Design review of a minibinder against the urease accessory protein UreE

The target is UreE from Gammaproteobacteria, an accessory protein that helps deliver nickel to urease. The site is a stretch of beta strands and adjoining loops that mixes aromatic and cysteine side chains with histidines and acidic residues.

Target sequence: MIRLVHKHHDGAVQINATAVLDFDARQKSRQRIVLDSGGAAGVVLARGTTLSDGDVLTDADRLFFVRIVAAAESLSYVHCVDRLLLNRICYHLGNRHVPLQVHADAVAYRHDHVLDAMVTGLGGRPQFCQCAFHPEPGAYDQHGHGHGHGHGHEHEHEHEHEHEHEHAAAPLPDGSLTRAHG

Starting binder, 68 residues: QSEEETQKAIAYLRAKMAERAKRFFGSPLVLYNYLMNSYKGEAERLGLSEEQVEAILQEQKKKYEAAQ

Predicted starting complex, target first:
């Protein structure tokens, strides 16, 4: 099984395979993934590394390149140009701790009939779609890393807070690192 | 911004939107809004006008409608 141990950042390469991963899978730095060829690969990245749509992973020898593709997920998409109404929808969805993709005039969440009923009752109009899901990260965690708590708990990284606080235990070494600007 | 840079930015966004639309299921209106919201900020950073972005969005919507 090929082990993917680096993110490739430098220039264009020939992509040997793709892997289609939903949001929860993209939060895992260590996992077994299925390639479009039907084969498997192991992702073995530094703890706390997340995957984004379009990321390219490679093996230790840099001979095999895998592109990450964000899976389409069943979402409820709420387009709303009434700013106060959209603010209220976001507030009530956030109060229920759902992962929420946020835009200036829209929000999206995983399709859920109970949430759709709530949003409809507020005056929103959820519409079903299957598309890539990119929810807002938590405001206090690793600055841009959202997460479902409890998922992937057979994980190797264990944050020391127990009592736990959410998995972002230690300050990330790169948490203070600004991304390269572009 | 040069005409060459503008054409490169348009081609880039067209390709990104097309790739995302391949995996989309839903109404053409939801696709339009999804693409607009996903790429409005990047289009602004690339120096594209609202008219240029609208043209790309409508192109993607029509292509999606034709494939239904």
């Amino acid at each position: 099984m090929i082990r993917l141990v680096h993110k490739h950042h430098d220039g264009a390469v020939q992509i040997n395979a793709t892997a289609v991963l939903d949001f929860d899978a993209r939060q895992k730095s260590r996992q077994r993934i299925v390639l479009d060829s039907g084969g498997a690969a192991g992702v073995v990245l530094a703890r706390g590394t997340t995957l984004s749509d379009g990321d390219v992973l490679t093996d230790a020898d840099r001979l095999f390149f895998v592109r990450i593709v964000a899976a389409a997920e069943s979402l409820s998409y709420v387009h709303c140009v009434d700013r106060l109404l959209l603010n209220r929808i976001c507030y009530h969805l956030g109060n229920r701790h759902v992962p929420l993709q946020v835009h200036a005039d829209a929000v999206a969440y995983r399709h859920d009939h109970v949430l759709d009923a709530m949003v409809t009752g507020l005056g929103g109009r959820p519409q079903f779609c299957q598309c890539a899901f990119h929810p807002e990260p938590g405001a206090y965690d690793q600055h841009g890393h959202g997460h479902g708590h409890g998922h992937g708990h057979e994980h190797e990284h264990e944050h020391e807070h127990e009592h736990e606080h959410e998995h972002a235990a230690a300050p990330l070494p790169d948490g203070s690192l600004t991304r390269a600007h572009g | 911004q040069s005409e060459e840079e503008t054409q490169k930015a348009i081609a880039y966004l067209r390709a990104k939107m097309a790739e995302r639309a391949k995996r989309f299921f839903g109404s053409p209106l939801v696709l339009y809004n999804y693409l607009m919201n996903s790429y409005k900020g990047e289009a602004e950073r690339l120096g594209l006008s609202e008219e240029q972005v609208e043209a790309i969005l409508q192109e993607q919507k029509k292509k999606y409608e034709a494939a239904q």

All structures and outcomes here are computed predictions, not laboratory measurements. Each variant mutates the current lead, meaning the best binder so far, and is compared with it. The starting binder is the first lead.

1. Phenylalanine 24 to leucine, with tyrosine 34 to isoleucine. Phe24, in the binder's loop, rests against target Cys129 and Cys131. Tyr34, in its second helix, contacts target Tyr77 and Cys131 and hydrogen-bonds to the backbone of target Ala132. Once these mutations are made, the binder is predicted to hold the target far more loosely, and the lead stands. No reliable bound structure emerges. Losing two aromatic rings is a plausible cause, though their shares cannot be separated.

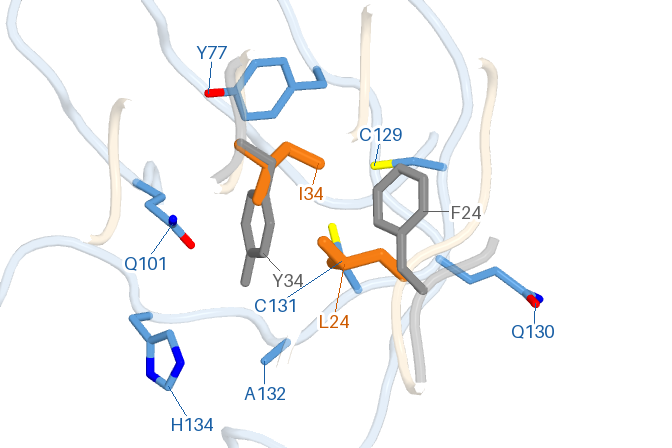
Binder Leu24 and Ile34 are overlaid on the earlier pose near target Tyr77, Cys129 and Cys131, with old side chains gray, new ones orange and target residues blue. Throughout, dashed lines are the polar contacts of just the one model drawn; only those that persist from model to model count as bonds in the text.

2. Arginine 23 to leucine. Arg23, in the binder's first helix, lies against target Val69. This mutation has a roughly neutral influence on predicted binding and is not kept. Leu23 only grazes target Val69, Ala70, Ala72 and Gln130, and binder Tyr34 loses its contact with target Tyr77. The arginine's contact therefore seems to contribute little.

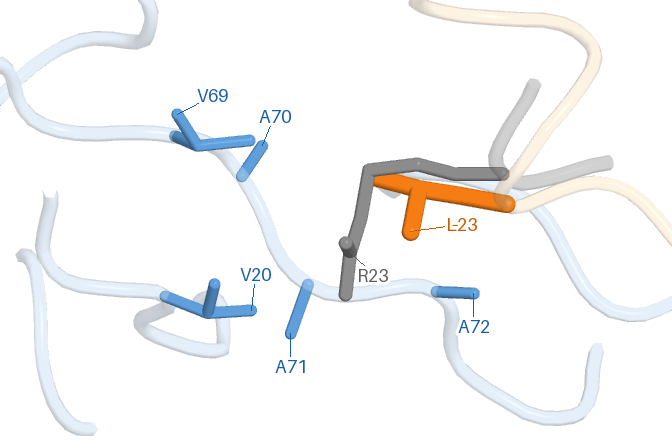
Arginine 23 to leucine is shown beside target Val69, Ala70 and Ala72.

3. Arginine 20 to tyrosine. Arg20, also in the first helix, makes only glancing contact with target Asp53 and His134. With tyrosine in place, the binder is predicted to underperform the current lead, so arginine stays. The variant cannot be placed on the target with confidence. Losing a positive charge near the target's aspartate may matter, although such light contacts do not settle it.

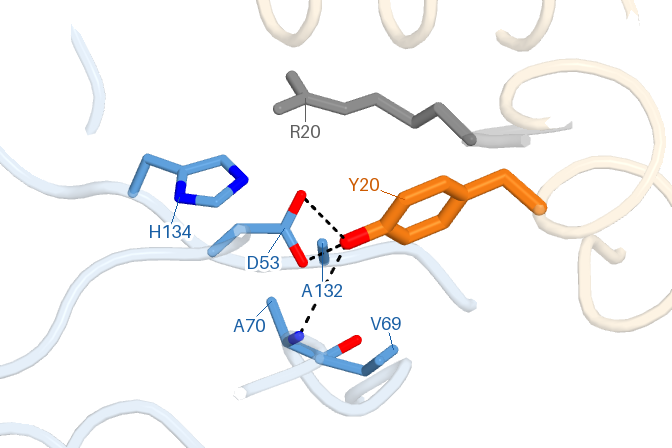
Arginine 20 to tyrosine is shown with target Asp53 and His134.

4. Tyrosine 34 to tryptophan, with asparagine 37 to glutamine. Binder Tyr34 meets target Tyr77, Cys131 and Ala132. Asn37, a helical turn further on, hydrogen-bonds to target Tyr77 and Asp105, and both touches target His103 and shares a backbone hydrogen bond with it. For this variant, the modelled interface binds far worse, and neither mutation is kept. Its binding position is uncertain. Both side chains grow, so crowding at either position is possible.

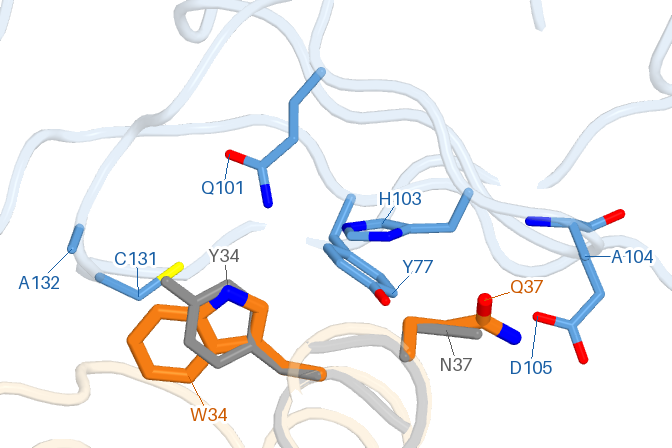
Binder Trp34 and Gln37 are overlaid on the earlier pose near target Tyr77, His103, Asp105 and Cys131.

5. Tyrosine 34 to glutamine, with leucine 35 to methionine. Binder Tyr34 has the same contacts as before, while its neighbor Leu35 has no consistent contact with the target. The prediction is greatly reduced binding, and the lead is unchanged. There is no dependable complex to inspect. Loss of the tyrosine's ring is the likelier cause, but an effect of Met35 on the binder's fold cannot be excluded.

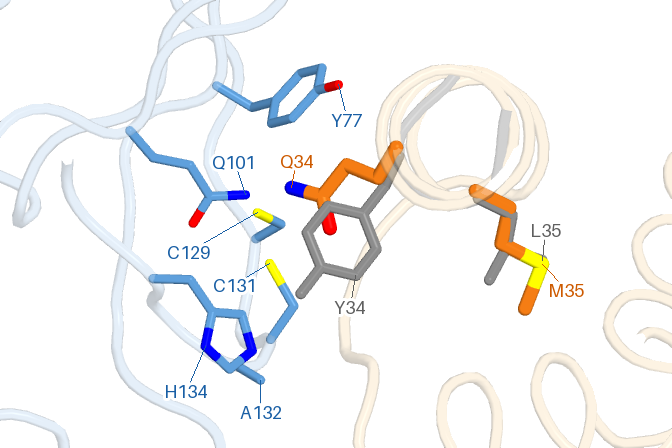
Binder Gln34 and Met35 are overlaid on the earlier pose near target Tyr77, Cys131 and Ala132.

6. Valine 30 to methionine. Val30, in the second helix, nestles among target Tyr77, Gln127 and Cys129. With methionine in place, predicted binding falls sharply, so valine stays. The binder no longer settles into a credible position. The space probably suits a compact, branched side chain and cannot take a longer one.

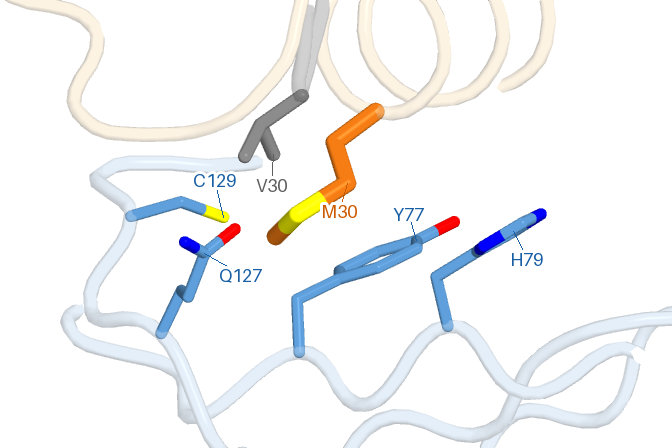
Valine 30 to methionine is shown among target Tyr77, His79, Gln127 and Cys129.

7. Asparagine 33 to phenylalanine, with asparagine 37 to histidine. On the second helix, Asn33 touches target Tyr77 and His79, with a backbone hydrogen bond to the tyrosine, and Asn37 bonds to target Tyr77, His103 and Asp105. Once both mutations are made, the binder is predicted to bind far more tightly, and this becomes the current lead. Phe33 lies against target Tyr77 and His79. His37 keeps the hydrogen bonds to target Tyr77 and Asp105 and rests against target Tyr77 and His103. Elsewhere, binder Ser27 gains a hydrogen bond to target Gln127, while binder Tyr34 loses contact with target Tyr77. The new rings probably cover this aromatic patch better than small amides do, though neither can be credited alone.

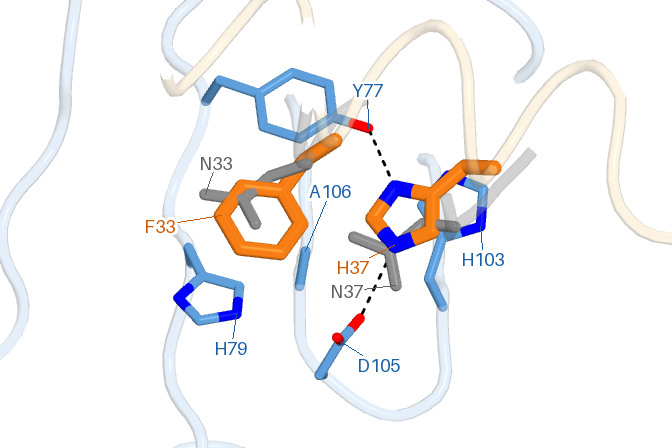
Asparagine 33 to phenylalanine and asparagine 37 to histidine are shown with target Tyr77, His79, His103 and Asp105.

8. Phenylalanine 24 to leucine, this time alone. The loop's ring sits against target Cys129 and Cys131. The mutation strongly disfavors binding in the prediction and is dropped. No trustworthy bound arrangement results. Leucine is also hydrophobic, so the ring's size or flat shape appears to matter.

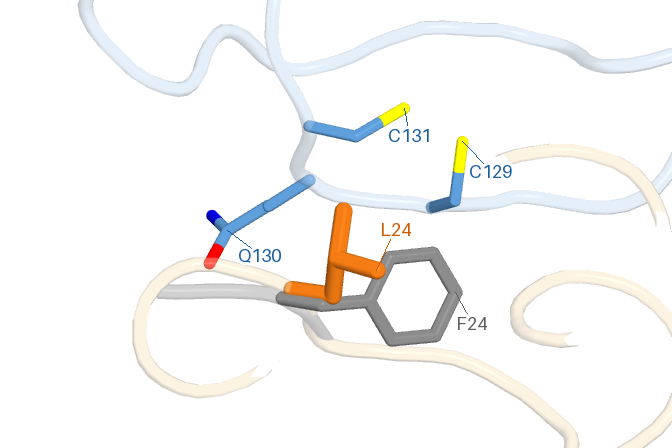
Phenylalanine 24 to leucine is overlaid on the earlier pose beside target Cys129, Gln130 and Cys131.

9. Methionine 36 to lysine, with serine 38 to glutamine. In the second helix, Met36 just brushes target Asp105, and Ser38 has no lasting contact. With both mutations in place, the binder is predicted to outbind the current lead, which it replaces. Gln38 hydrogen-bonds to target Asp53 and His134, while Lys36 still only brushes target Asp105. Glutamine's longer reach offers one explanation, and lysine's charge near an aspartate may also help.

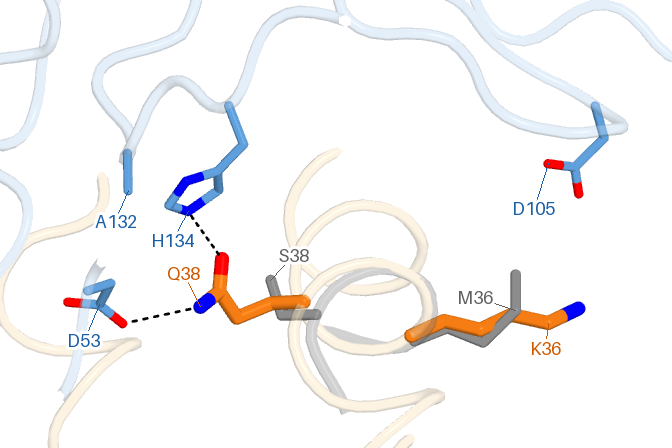
Methionine 36 to lysine and serine 38 to glutamine are shown with target Asp53, Asp105 and His134.

10. Phenylalanine 24 to aspartate. In the new lead, Phe24 still covers target Cys129 and Cys131. For this variant, the computed interface binds far worse, and phenylalanine stays. The binder's placement is unresolved. A short, charged side chain probably loses the nonpolar contact and is costly to bury against the cysteines.

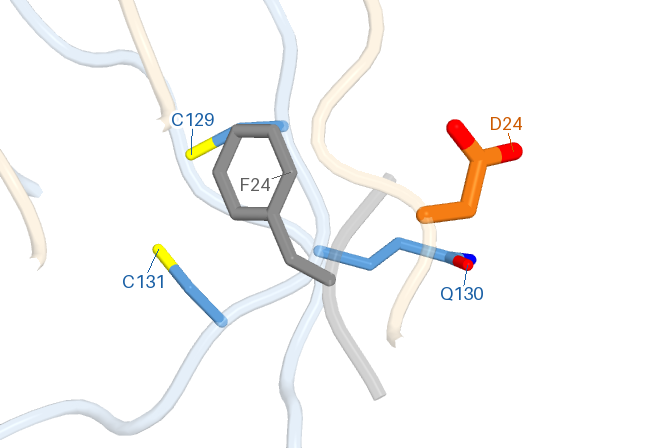
Phenylalanine 24 to aspartate is overlaid on the earlier pose beside target Cys129 and Cys131.

11. Phenylalanine 24 to leucine, now in the lead carrying Lys36 and Gln38. The ring touches the same two target cysteines. The prediction is much weaker binding, and the lead stands. This time a complex can be examined: the binder shifts, and Leu24 reaches target Cys131 but not Cys129. This suggests that the ring spans both cysteines in a way leucine cannot.

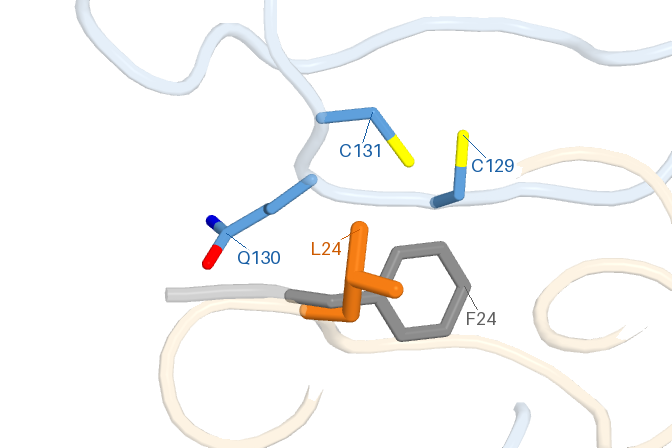
Phenylalanine 24 to leucine is shown with target Cys129, Gln130 and Cys131.

12. Leucine 29 to glutamate. Leu29, early in the second helix, only skims target Gln127. With glutamate in place, predicted binding rises, and this variant becomes the current lead. Glu29 makes only light contact with target Arg125 and Gln127, so direct contacts hardly explain the gain. Longer-range attraction to the arginine, or a polar group better suited to the interface's edge, may be responsible.

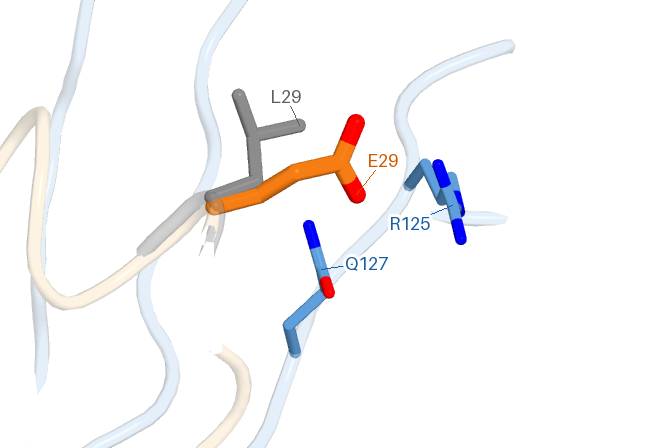
Leucine 29 to glutamate is shown near target Arg125 and Gln127.

13. Arginine 20 to histidine. In the current lead, Arg20 forms a salt bridge with target Asp53. Once histidine is substituted, the binder is expected to bind more loosely, so arginine stays. His20 scarcely reaches the aspartate. Together with the tyrosine variant, this suggests that the position benefits from a long, positively charged side chain.

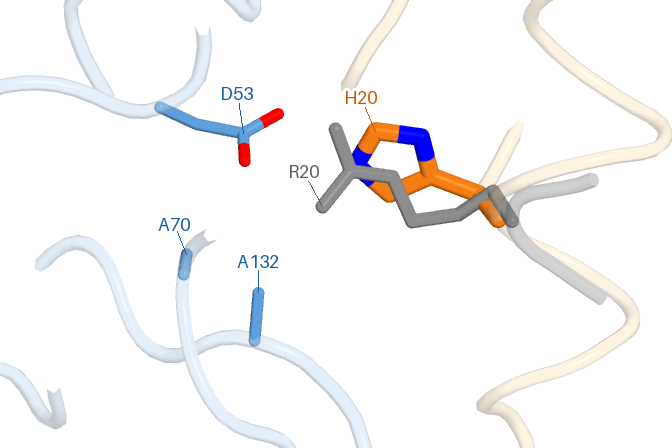
Arginine 20 to histidine is shown with target Asp53, Ala70 and Ala132.

14. Phenylalanine 33 to histidine, with tyrosine 34 to alanine. In this lead, Phe33 leans on target His79, while Tyr34 contacts target Cys131 and Ala132 and bonds to the latter's backbone. The pair disfavors predicted binding and is not kept. His33 lies against target Tyr77 and His79, whereas Ala34 only grazes target Tyr77. Since position 33 keeps a ring in contact, the missing tyrosine is the more likely cause.

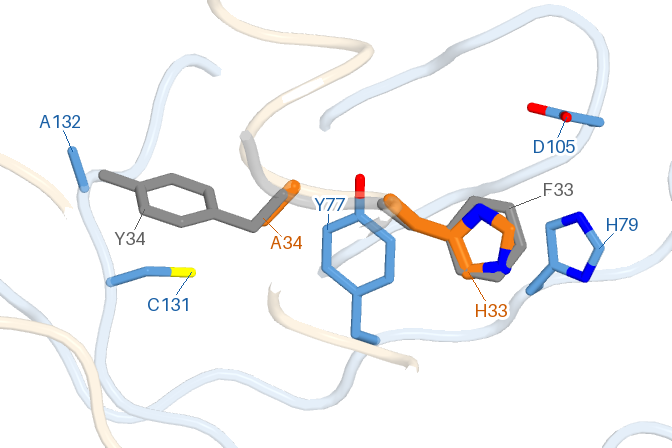
Phenylalanine 33 to histidine and tyrosine 34 to alanine are shown with target Tyr77, His79, Cys131 and Ala132.

15. Phenylalanine 24 to proline, with glutamate 29 to tyrosine. Binder Phe24 covers the two target cysteines, and binder Glu29 lightly touches target Arg125 and Gln127. With these mutations in place, the binder is predicted to fall far short of the current lead, which stands. No convincing complex forms. The other substitutions at position 24 suggest that losing the ring could suffice, though proline's rigid backbone and the lost charge may contribute.

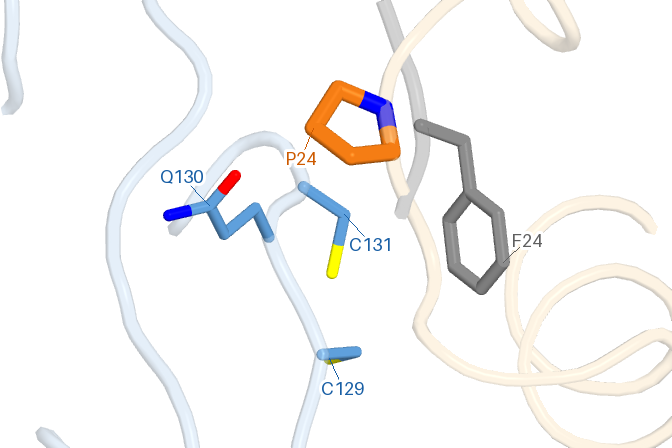
Phenylalanine 24 to proline is overlaid on the earlier pose beside target Cys129, Gln130 and Cys131.

16. Valine 30 to alanine, with histidine 37 to serine. Binder Val30 sits among target Tyr77, Gln127 and Cys129, and binder His37 engages target Tyr77, His103 and Asp105. For this variant, the modelled interface binds far worse, and both mutations are dropped. The new contacts cannot be read reliably. Alanine may leave a cavity and serine may be too short for histidine's hydrogen bonds, but neither effect is isolated.

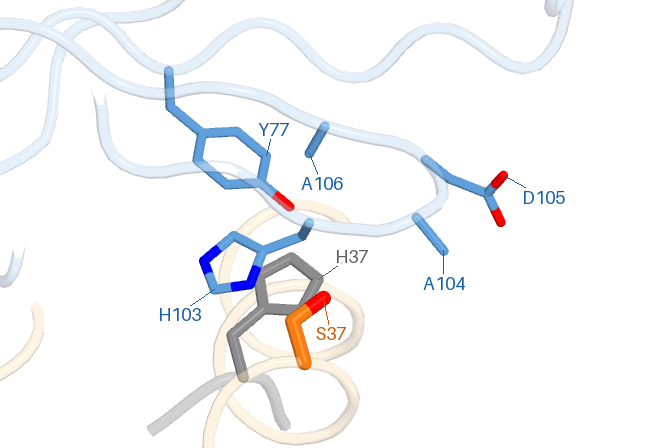
Histidine 37 to serine is shown with target Tyr77, His103 and Asp105.

17. Lysine 36 to methionine, with glutamine 38 to arginine. In the current lead, Lys36 forms a salt bridge with target Asp105, and Gln38 hydrogen-bonds to target Asp53 and His134. With both mutations in place, predicted binding falls steeply, and the lead is retained. Met36 makes no stable contact. Arg38 forms a salt bridge with target Asp53 but lacks the bond to target His134, and binder Tyr34 loses its bond to the backbone of target Ala132. The new charge pair apparently cannot repay these losses, which may stem from either mutation or both.

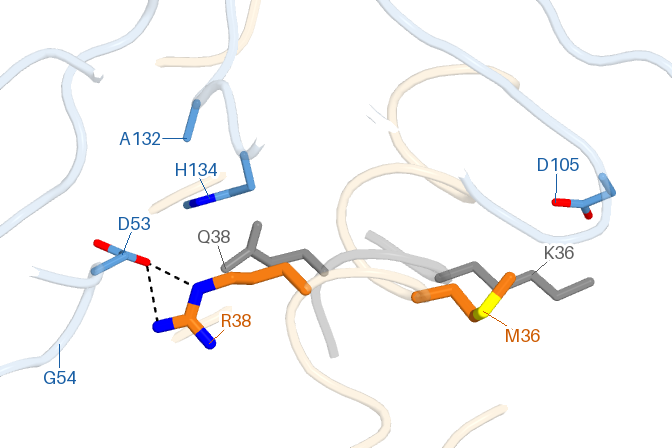
Lysine 36 to methionine and glutamine 38 to arginine are shown with target Asp53, Asp105, Ala132 and His134.

The best design overall is variant 12, which carries Glu29, Phe33, Lys36, His37 and Gln38. It is predicted to bind far better than the starting binder, and its interface is modelled with confidence.

Final binder: QSEEETQKAIAYLRAKMAERAKRFFGSPEVLYFYLKHQYKGEAERLGLSEEQVEAILQEQKKKYEAAQ

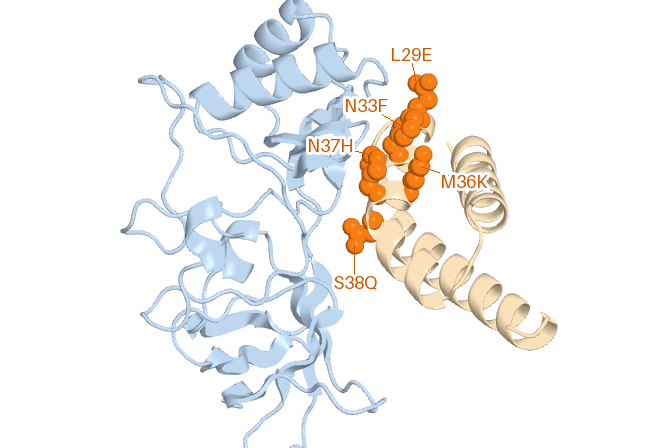
The final complex is shown with the target pale blue, the binder pale orange and the side chains that differ from the start as orange spheres.

The predictions favor a binder that covers the target's strands with closely fitted, largely aromatic side chains. In the loop, the evidence is clearest for Phe24 across target Cys129 and Cys131. Binder Phe25 lies against target Phe128 and pairs backbones with target Gln130, and binder Ser27 bonds to target Gln127, though neither is varied here. On the second helix, the favored set is compact Val30 against target Tyr77, Phe33 against target His79, Tyr34 bonding to the backbone of target Ala132, and His37 linking target Tyr77 and Asp105. Support for those last three comes only from paired mutations.

Around this center, the predictions favor complementary polar groups: binder Arg20 at target Asp53, Lys36 at target Asp105, Gln38 between target Asp53 and His134, and Glu29 near target Arg125. Binder position 23 tolerates leucine. The changes to avoid, on this computed evidence, are removing the ring at 24, lengthening the side chain at 30, losing the arginine at 20 and, less certainly, replacing Tyr34, shrinking Val30 and His37 together, or exchanging Lys36 and Gln38 for methionine and arginine.